# Design review: a nanobody against a bacterial plasmid maintenance system killer protein

Target, the plasmid maintenance system killer protein: MIKNFKDKETERLFKTGISKKLPSHIIKTAIRKLDMLDAAYEIKDLEIPPGNRLERLKGNLKEYYSIRINDQYRIIFKFEQGNAYDVQIIDYHK

Starting binder, a 112-residue nanobody (VHH): EVQLVESGGGLVQAGGSLRLSCVASGIDLGTTSMAWYRQPPGNERDWVATIAFISTYYADSVKGRFTVSRDNAKNTLYLQMNSLEPEDTATYYCWDIINRIWGQGTLVTVSS

Folding the sequences together gives this model.
Amino acid sequence: MIKNFKDKETERLFKTGISKKLPSHIIKTAIRKLDMLDAAYEIKDLEIPPGNRLERLKGNLKEYYSIRINDQYRIIFKFEQGNAYDVQIIDYHK
Amino acid sequence: EVQLVESGGGLVQAGGSLRLSCVASGIDLGTTSMAWYRQPPGNERDWVATIAFISTYYADSVKGRFTVSRDNAKNTLYLQMNSLEPEDTATYYCWDIINRIWGQGTLVTVSS
């Protein structure tokens, strides 16, 4: 279950299905991935589908996981005991 | 061919209650996120409530008075509206958030 968000645009998108700042071509995928995160019971549930590219981040973000929206955007979050925290869609040029 | 059909709207006195229904065909409601929106006369559509997999969310203006729910066996989304106010007068729409499909709407008129 998603317990909180790091930014208001991610929160608005998940709660209302509308975003004014995010690119229109990622909206459907972003919502679908947020729904998967909300439904996850444990972190390994997010390994499926493999296109999620589930990974644990490094350095200053080592407490965070990410799942892929596309080549440019990811959802980052903390995950503990079936709950997701500090959920944020980020522009992640890699 | 996904279709969403709202019903249950009508005229009600302030302080009254209504329950709206949204019957889906062509999709399984248990596999998508659904929302209620409303369009007051002469205004844009405003978000009312969302039901995701396990979570529900409400606009501040309706919190505590409205309840969103679904019955997967009937493939139907509900909006229970209590303590209605004249400001709740609007056409109410259900919306499949994932597939981006709107219903045709049902009119609710709350008289003082």

Numbering is sequential along each chain and follows no antibody scheme. All structures and outcomes here are computed rather than measured, so real binding may differ.

The site includes a target helix end and the loop after it, Phe14 to Ile18, where the binder's Tyr37, Trp47, Thr50 and Arg100 form hydrogen bonds to the backbone. Alongside runs a helical stretch of the target, Ile27 to Ala39, whose Ile31 meets the binder's CDR3 and whose Asp35 and Asp38 meet CDR1 and CDR2. The target's N-terminus borders the site. Each variant is built on, and compared with, the best design so far, called the incumbent.

## 1. Ile54 to Asn

The predicted change in binding for Ile54 to Asn is an increase. In CDR2, isoleucine only rests against the target's Met1. Asparagine keeps that contact and hydrogen-bonds with the target's Asp38, using backbone atoms on both sides. Nearby, the binder's Phe53 backbone also bonds to Asp38, and its Ala52 meets target Phe14. A polar residue probably helps this loop settle against the aspartate. Asn54 is carried forward.

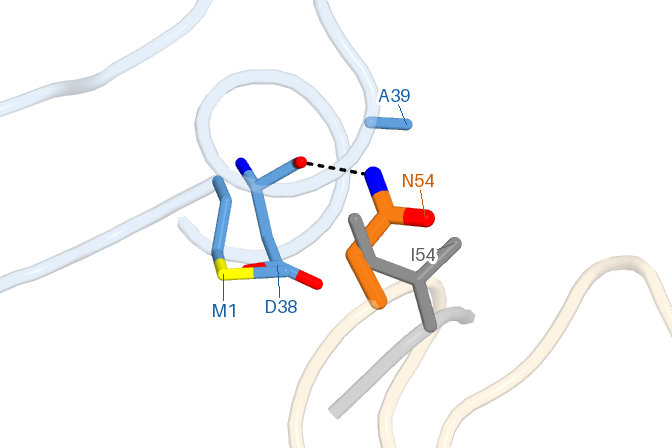
Ile54 to Asn, with the old side chain in gray, the new one in orange, and target Met1, Asp38 and Ala39 in blue. Dashes in these pictures mark polar contacts in a single prediction; some don't hold up in repeat predictions, and the text doesn't count them.

## 2. Arg100 to Met

The modelled effect of Arg100 to Met on binding, judged against the incumbent, is a large reduction. This CDR3 arginine hydrogen-bonds to the backbone of target Gly17. Methionine has no side-chain donor and lies against target Lys28 instead, apparently a poor exchange. Arg100 stays.

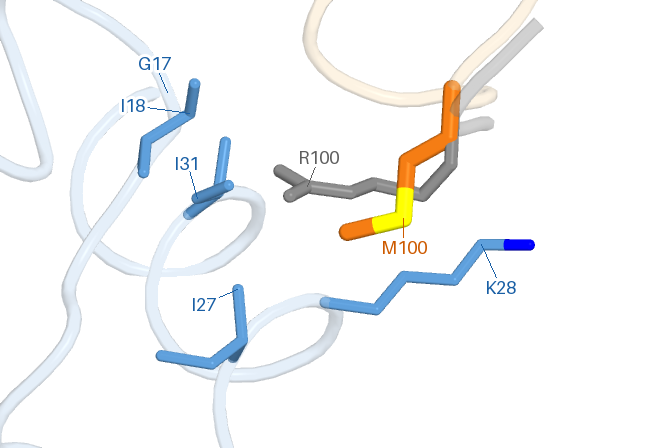
Arg100 to Met, near target Gly17, Ile18 and Lys28.

## 3. Thr50 to Asp, Asn99 to Arg, Arg100 to Tyr

With Thr50 to Asp, Asn99 to Arg and Arg100 to Tyr, the binder is expected to hold the target far less tightly. In the incumbent, Thr50 and Arg100 bond to the target backbone at Lys15 and Gly17, while Asn99 only grazes target Lys28 and Arg32. The variant cannot be placed reliably, so its contacts are unknown and no single swap can be blamed. None is kept.

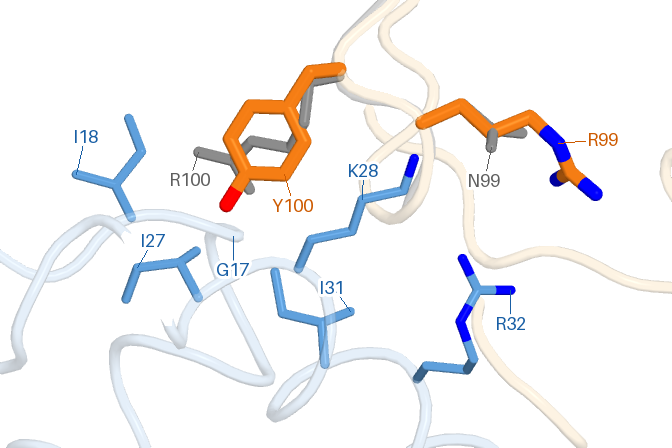
Asn99 to Arg and Arg100 to Tyr, laid onto the earlier design's pose near target Gly17, Lys28 and Arg32.

## 4. Trp95 to Tyr

The computed outcome of Trp95 to Tyr is a large loss of binding. Tryptophan in CDR3 covers the target's Gly17 and Ile18, whereas tyrosine just brushes target Thr16. Glycine leaves the backbone open to a broad, flat ring, and the smaller ring probably cannot span that surface. Trp95 stays.

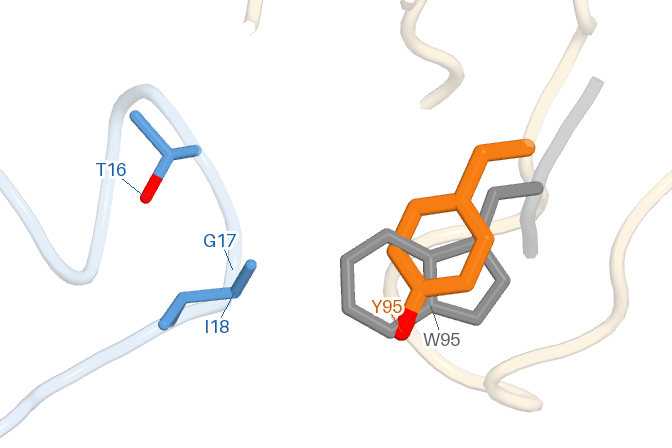
Trp95 to Tyr, beside target Thr16, Gly17 and Ile18.

## 5. Arg100 to Tyr

Predicted binding, given Arg100 to Tyr alone, drops sharply. Like methionine, tyrosine leans on target Lys28 and gives up the bond to the target's Gly17 backbone. Two quite different replacements fare alike, suggesting that arginine's long reach to that backbone, and perhaps its charge, matters more than bulk. The incumbent stands.

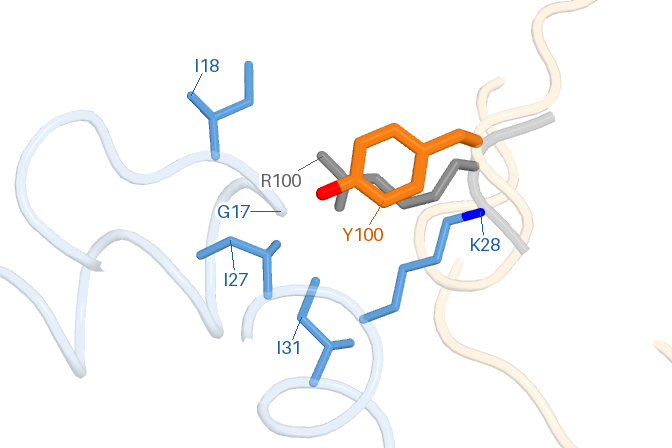
Arg100 to Tyr, with target Gly17, Lys28 and Ile31.

## 6. Thr50 to Val

For Thr50 to Val, the computed change in binding is a steep decrease. This CDR2 threonine touches target Lys15 and hydrogen-bonds to its backbone. Valine is nearly the same shape but has a methyl in place of the hydroxyl. That points to the hydroxyl as the important feature, although the variant yields no dependable pose to check. Thr50 stays.

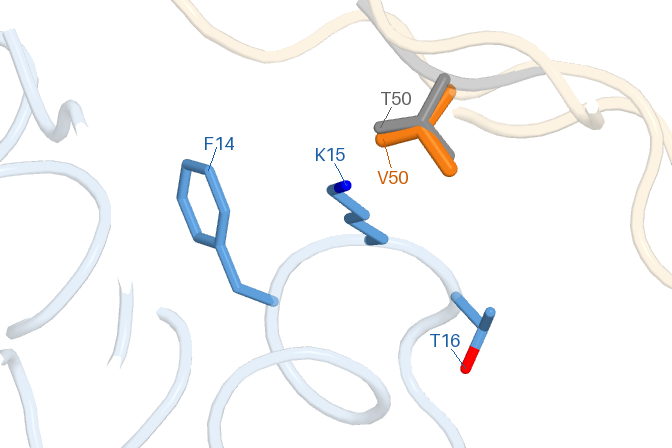
Thr50 to Val, by target Phe14, Lys15 and Thr16.

## 7. Thr50 to Asn, Ile97 to Arg

The predicted effect of Thr50 to Asn with Ile97 to Arg is a large reduction in binding. Asparagine keeps threonine's bond to the target's Lys15 backbone and adds one at Phe14. Arginine retains isoleucine's contact with target Ile31, also bonds to the Phe14 backbone, and forms a salt bridge with target Asp35.

Despite these additions, CDR2 loses contacts: binder Ala52, Phe53 and Asn54 part from target Phe14, Asp38 and Met1, respectively. The new polar bonds may not repay that disturbance and the cost of shedding water, but the two swaps cannot be judged separately. Both are dropped.

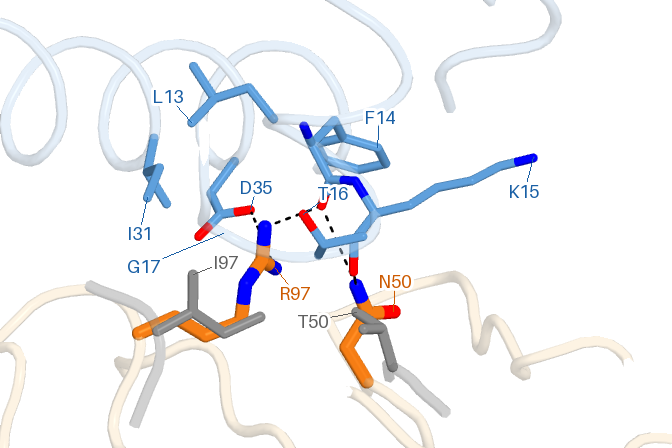
Thr50 to Asn and Ile97 to Arg, among target Phe14, Lys15, Ile31 and Asp35.

## 8. Tyr57 to Asp

With Tyr57 to Asp, the binder is predicted to bind much less avidly. The CDR2 tyrosine lies against target Phe14 and Lys15, and the variant has no trustworthy placement. A short, charged side chain is probably a poor substitute for a ring on this surface, even with a lysine nearby. The swap is discarded.

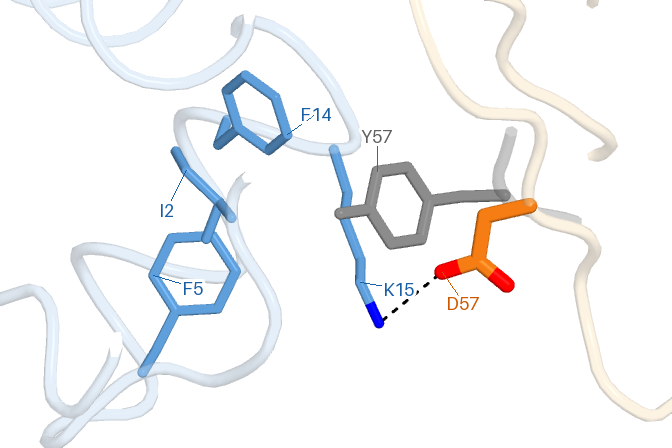
Tyr57 to Asp, with target Ile2, Phe5, Phe14 and Lys15.

## 9. Ser33 to Asn, Phe53 to Leu

The modelled outcome of Ser33 to Asn with Phe53 to Leu is a gain in binding. In CDR1, asparagine preserves serine's hydrogen bond to target Asp35. In CDR2, leucine sits against that same aspartate, whereas phenylalanine touched target Ala39 and made a backbone bond to Asp38.

Binder Asn54, Ile97 and Ile98 pick up target Ala39, Gly17 and Lys28, respectively, while some CDR2 contacts with target Met1, Phe14 and Asp38 lapse. This mixed exchange does not clearly explain the gain or single out either swap. Both are carried forward.

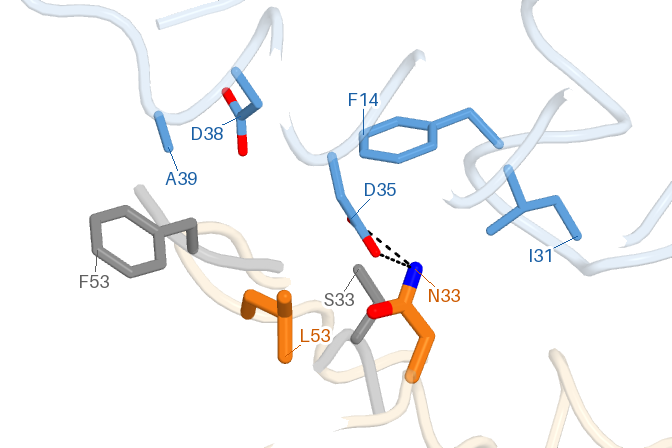
Ser33 to Asn and Phe53 to Leu, near target Asp35, Asp38 and Ala39.

## 10. Ser55 to Pro

Computed binding, given Ser55 to Pro, falls steeply. Serine hydrogen-bonds to target Asp38, while proline merely touches it. The binder's Asn54 also leaves target Ala39, and its Ile97 leaves target Gly17. Proline has neither a hydroxyl nor a backbone NH to offer a carboxylate, and its rigidity may reshape CDR2. Ser55 stays.

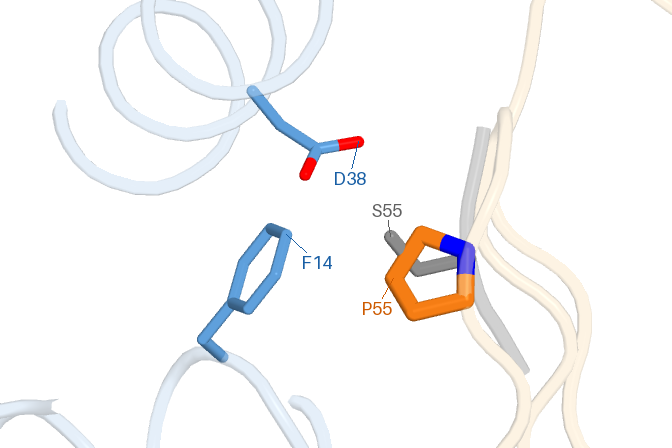
Ser55 to Pro, beside target Phe14 and Asp38.

## 11. Tyr57 to His

The expected change in binding for Tyr57 to His is a large decrease. Histidine still reaches target Lys15 but loses tyrosine's contact with target Phe14. Its smaller, more polar ring seems to cover this hydrophobic spot poorly. The incumbent is unchanged.

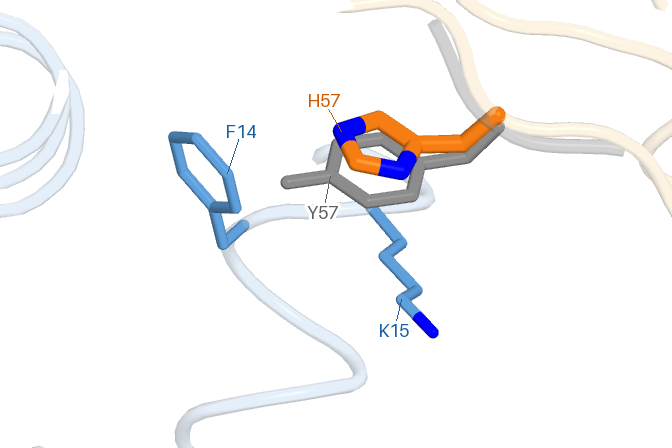
Tyr57 to His, with target Phe14 and Lys15.

## 12. Asn33 to Ser, Tyr57 to Trp, Ile98 to Leu

Against the incumbent, the predicted effect of Asn33 to Ser, Tyr57 to Trp and Ile98 to Leu is improved binding. The restored serine still bonds to target Asp35, and leucine meets target Lys28, Ile31 and Arg32 just as isoleucine does. Tryptophan keeps the target's Phe14 and Lys15 and extends to its Ile2, Lys3 and Phe5.

Elsewhere, binder Tyr37, Ala52 and Leu53 gain contacts with target Ile18, Phe14 and Asp38, while binder Asn54 and Ile97 give up target Ala39 and Gly17. The larger ring is a plausible source of the improvement, though it is not tested alone. All three swaps are carried forward.

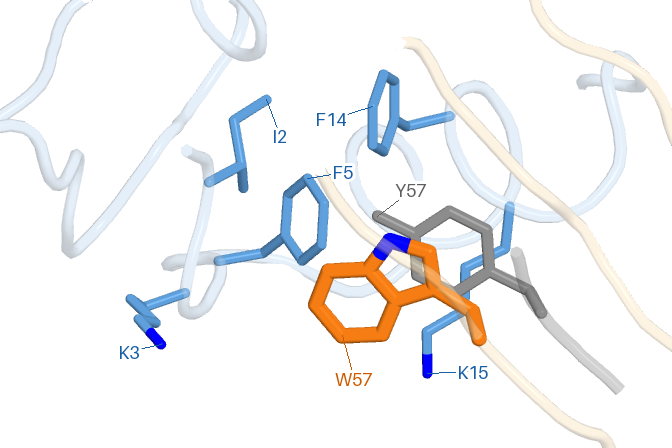
Tyr57 to Trp, among target Ile2, Lys3, Phe5, Phe14 and Lys15.

## 13. Asn54 to Gly, Ser55 to Leu

With Asn54 to Gly and Ser55 to Leu, the binder is expected to bind far more weakly. Both original residues touch target Met1 and hydrogen-bond with target Asp38. Glycine scarcely reaches either, and leucine turns to target Ile2 and Lys3. Although binder Trp57 gains a bond to target Glu11, binder Ser33 and Trp47 lose theirs to target Asp35 and Lys15. Releasing Asp38 appears to shift the wider interface. Neither swap is kept.

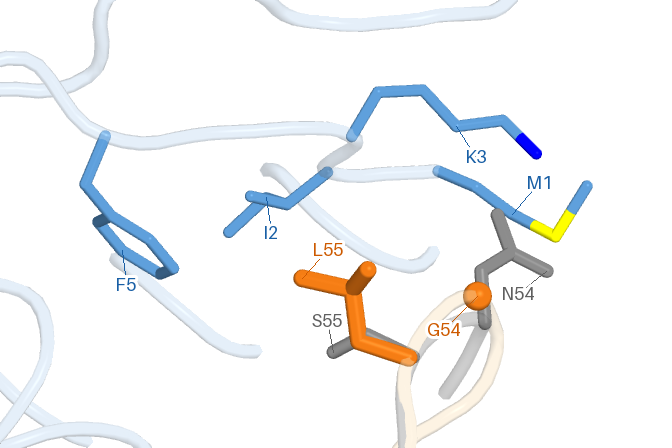
Asn54 to Gly and Ser55 to Leu, with the old binder laid onto the new pose near target Met1, Ile2 and Lys3.

## 14. Asn54 to Phe

The computed outcome of Asn54 to Phe is a loss of binding. Phenylalanine keeps contact with target Met1 and Asp38, adds Ala39, and still bonds to Asp38 through its own main chain. What disappears is the hydrogen bond to that aspartate's backbone. As with the starting isoleucine, nonpolar contact seems worth less here than asparagine's amide. Asn54 stays.

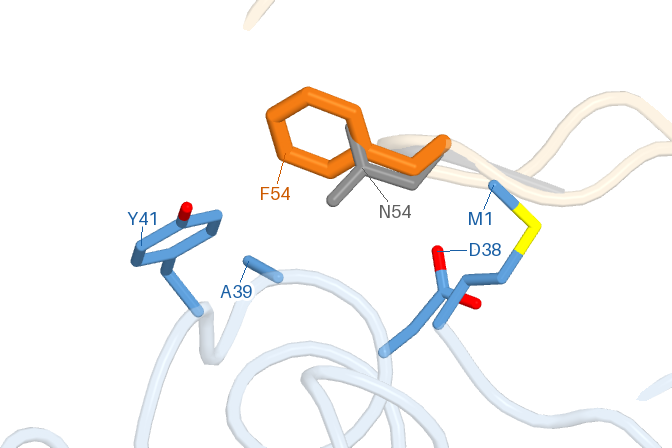
Asn54 to Phe, near target Met1, Asp38, Ala39 and Tyr41.

## 15. Thr50 to Tyr, Leu53 to Tyr

Modelled binding, given Thr50 to Tyr and Leu53 to Tyr, drops sharply. The incumbent's Thr50 bonds to the target's Lys15 backbone, and its Leu53 engages target Asp35, Asp38 and Ala39. No reliable arrangement emerges for the variant. Crowding at binder position 50 is plausible, but either ring could contribute. Both are discarded.

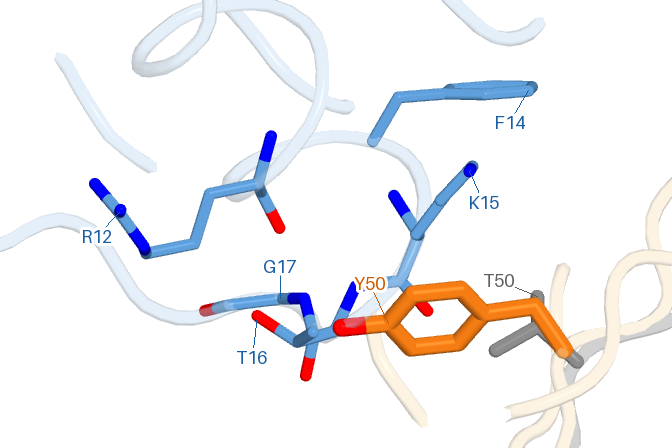
Thr50 to Tyr, laid onto the earlier design's pose beside target Phe14, Lys15 and Thr16.

## 16. Asn54 to Arg, Ser55 to Lys, Trp57 to Phe

For Asn54 to Arg, Ser55 to Lys and Trp57 to Phe, the predicted change in binding is a large decrease. Arginine reaches target Tyr41 and bonds to the target backbone at Asp38 and Ala39, while lysine trades serine's bonds with Asp38 for one to the target's Ile2 backbone. Neither positive charge forms a salt bridge with the aspartate.

Phenylalanine retains target Phe14 and Lys15 but not tryptophan's N-terminal contacts, and binder Trp47, Ala52 and Leu53 also lose interactions. The cost may be shared among the swaps, and none is kept.

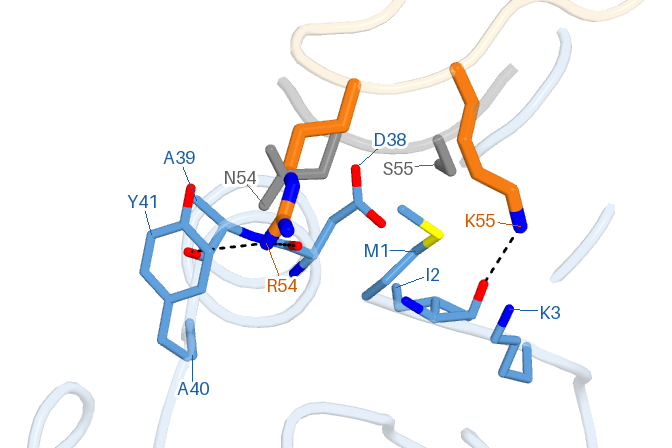
Asn54 to Arg and Ser55 to Lys, with target Met1, Ile2, Asp38, Ala39 and Tyr41.

## 17. Trp57 to His

The modelled effect of Trp57 to His on binding is a reduction. Histidine holds on to the target's Phe14 and Lys15 but falls short of its Ile2, Lys3 and Phe5. Because this swap comes alone, it supports the inference that tryptophan's broad coverage is useful. Trp57 stays.

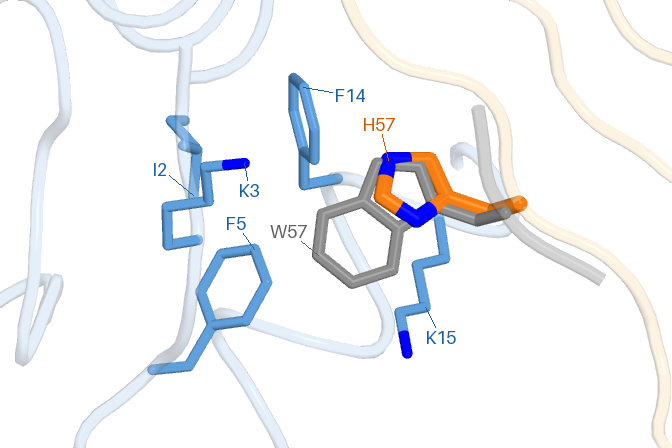
Trp57 to His, beside target Ile2, Lys3, Phe5, Phe14 and Lys15.

## The resulting design

The best design overall is variant 12: EVQLVESGGGLVQAGGSLRLSCVASGIDLGTTSMAWYRQPPGNERDWVATIALNSTWYADSVKGRFTVSRDNAKNTLYLQMNSLEPEDTATYYCWDILNRIWGQGTLVTVSS

It differs from the start by Phe53 to Leu, Ile54 to Asn, Tyr57 to Trp and Ile98 to Leu. Its predicted binding is far better than the starting design's, and its interface is modelled with confidence.

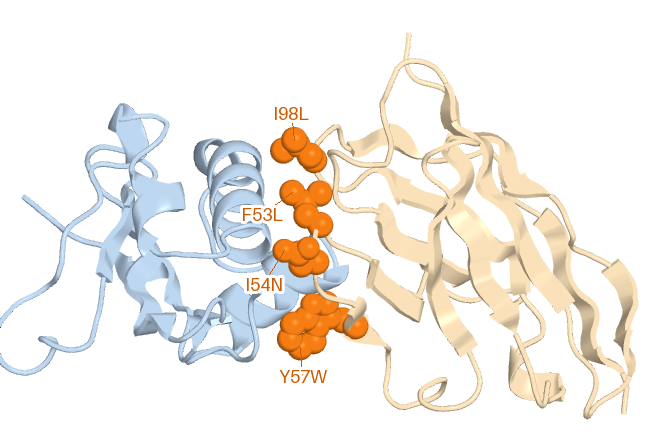
The whole final complex, with the target in pale blue, the binder in pale orange, and side chains that differ from the start as orange spheres.

## What this target wants from a binder

The predictions favor hydrogen bonds to the target backbone from Lys15 to Gly17, supplied by the binder's compact Thr50 and long Arg100, with its broad Trp95 covering the adjoining loop. Binder framework residues Tyr37 and Trp47 bond to the same stretch but are untested.

At the target's Asp35 and Asp38, they favor small, neutral, polar partners: serine or asparagine at binder position 33, asparagine at 54 and serine at 55. Binder position 57 does best with a large aromatic, with tryptophan spanning the target's Phe14 and N-terminal segment. Aliphatic residues at binder positions 53, 97 and 98 line the target helix, though their separate contributions are unresolved.

The predictions argue against replacing the binder's Thr50 or Arg100, shrinking its rings at 57 or 95, or placing a hydrophobic residue at 54 or proline at 55. Every variant that introduces a charged residue also fares worse, although most carry other swaps too. New contacts, even a salt bridge, are no assurance of better predicted binding when existing ones are lost.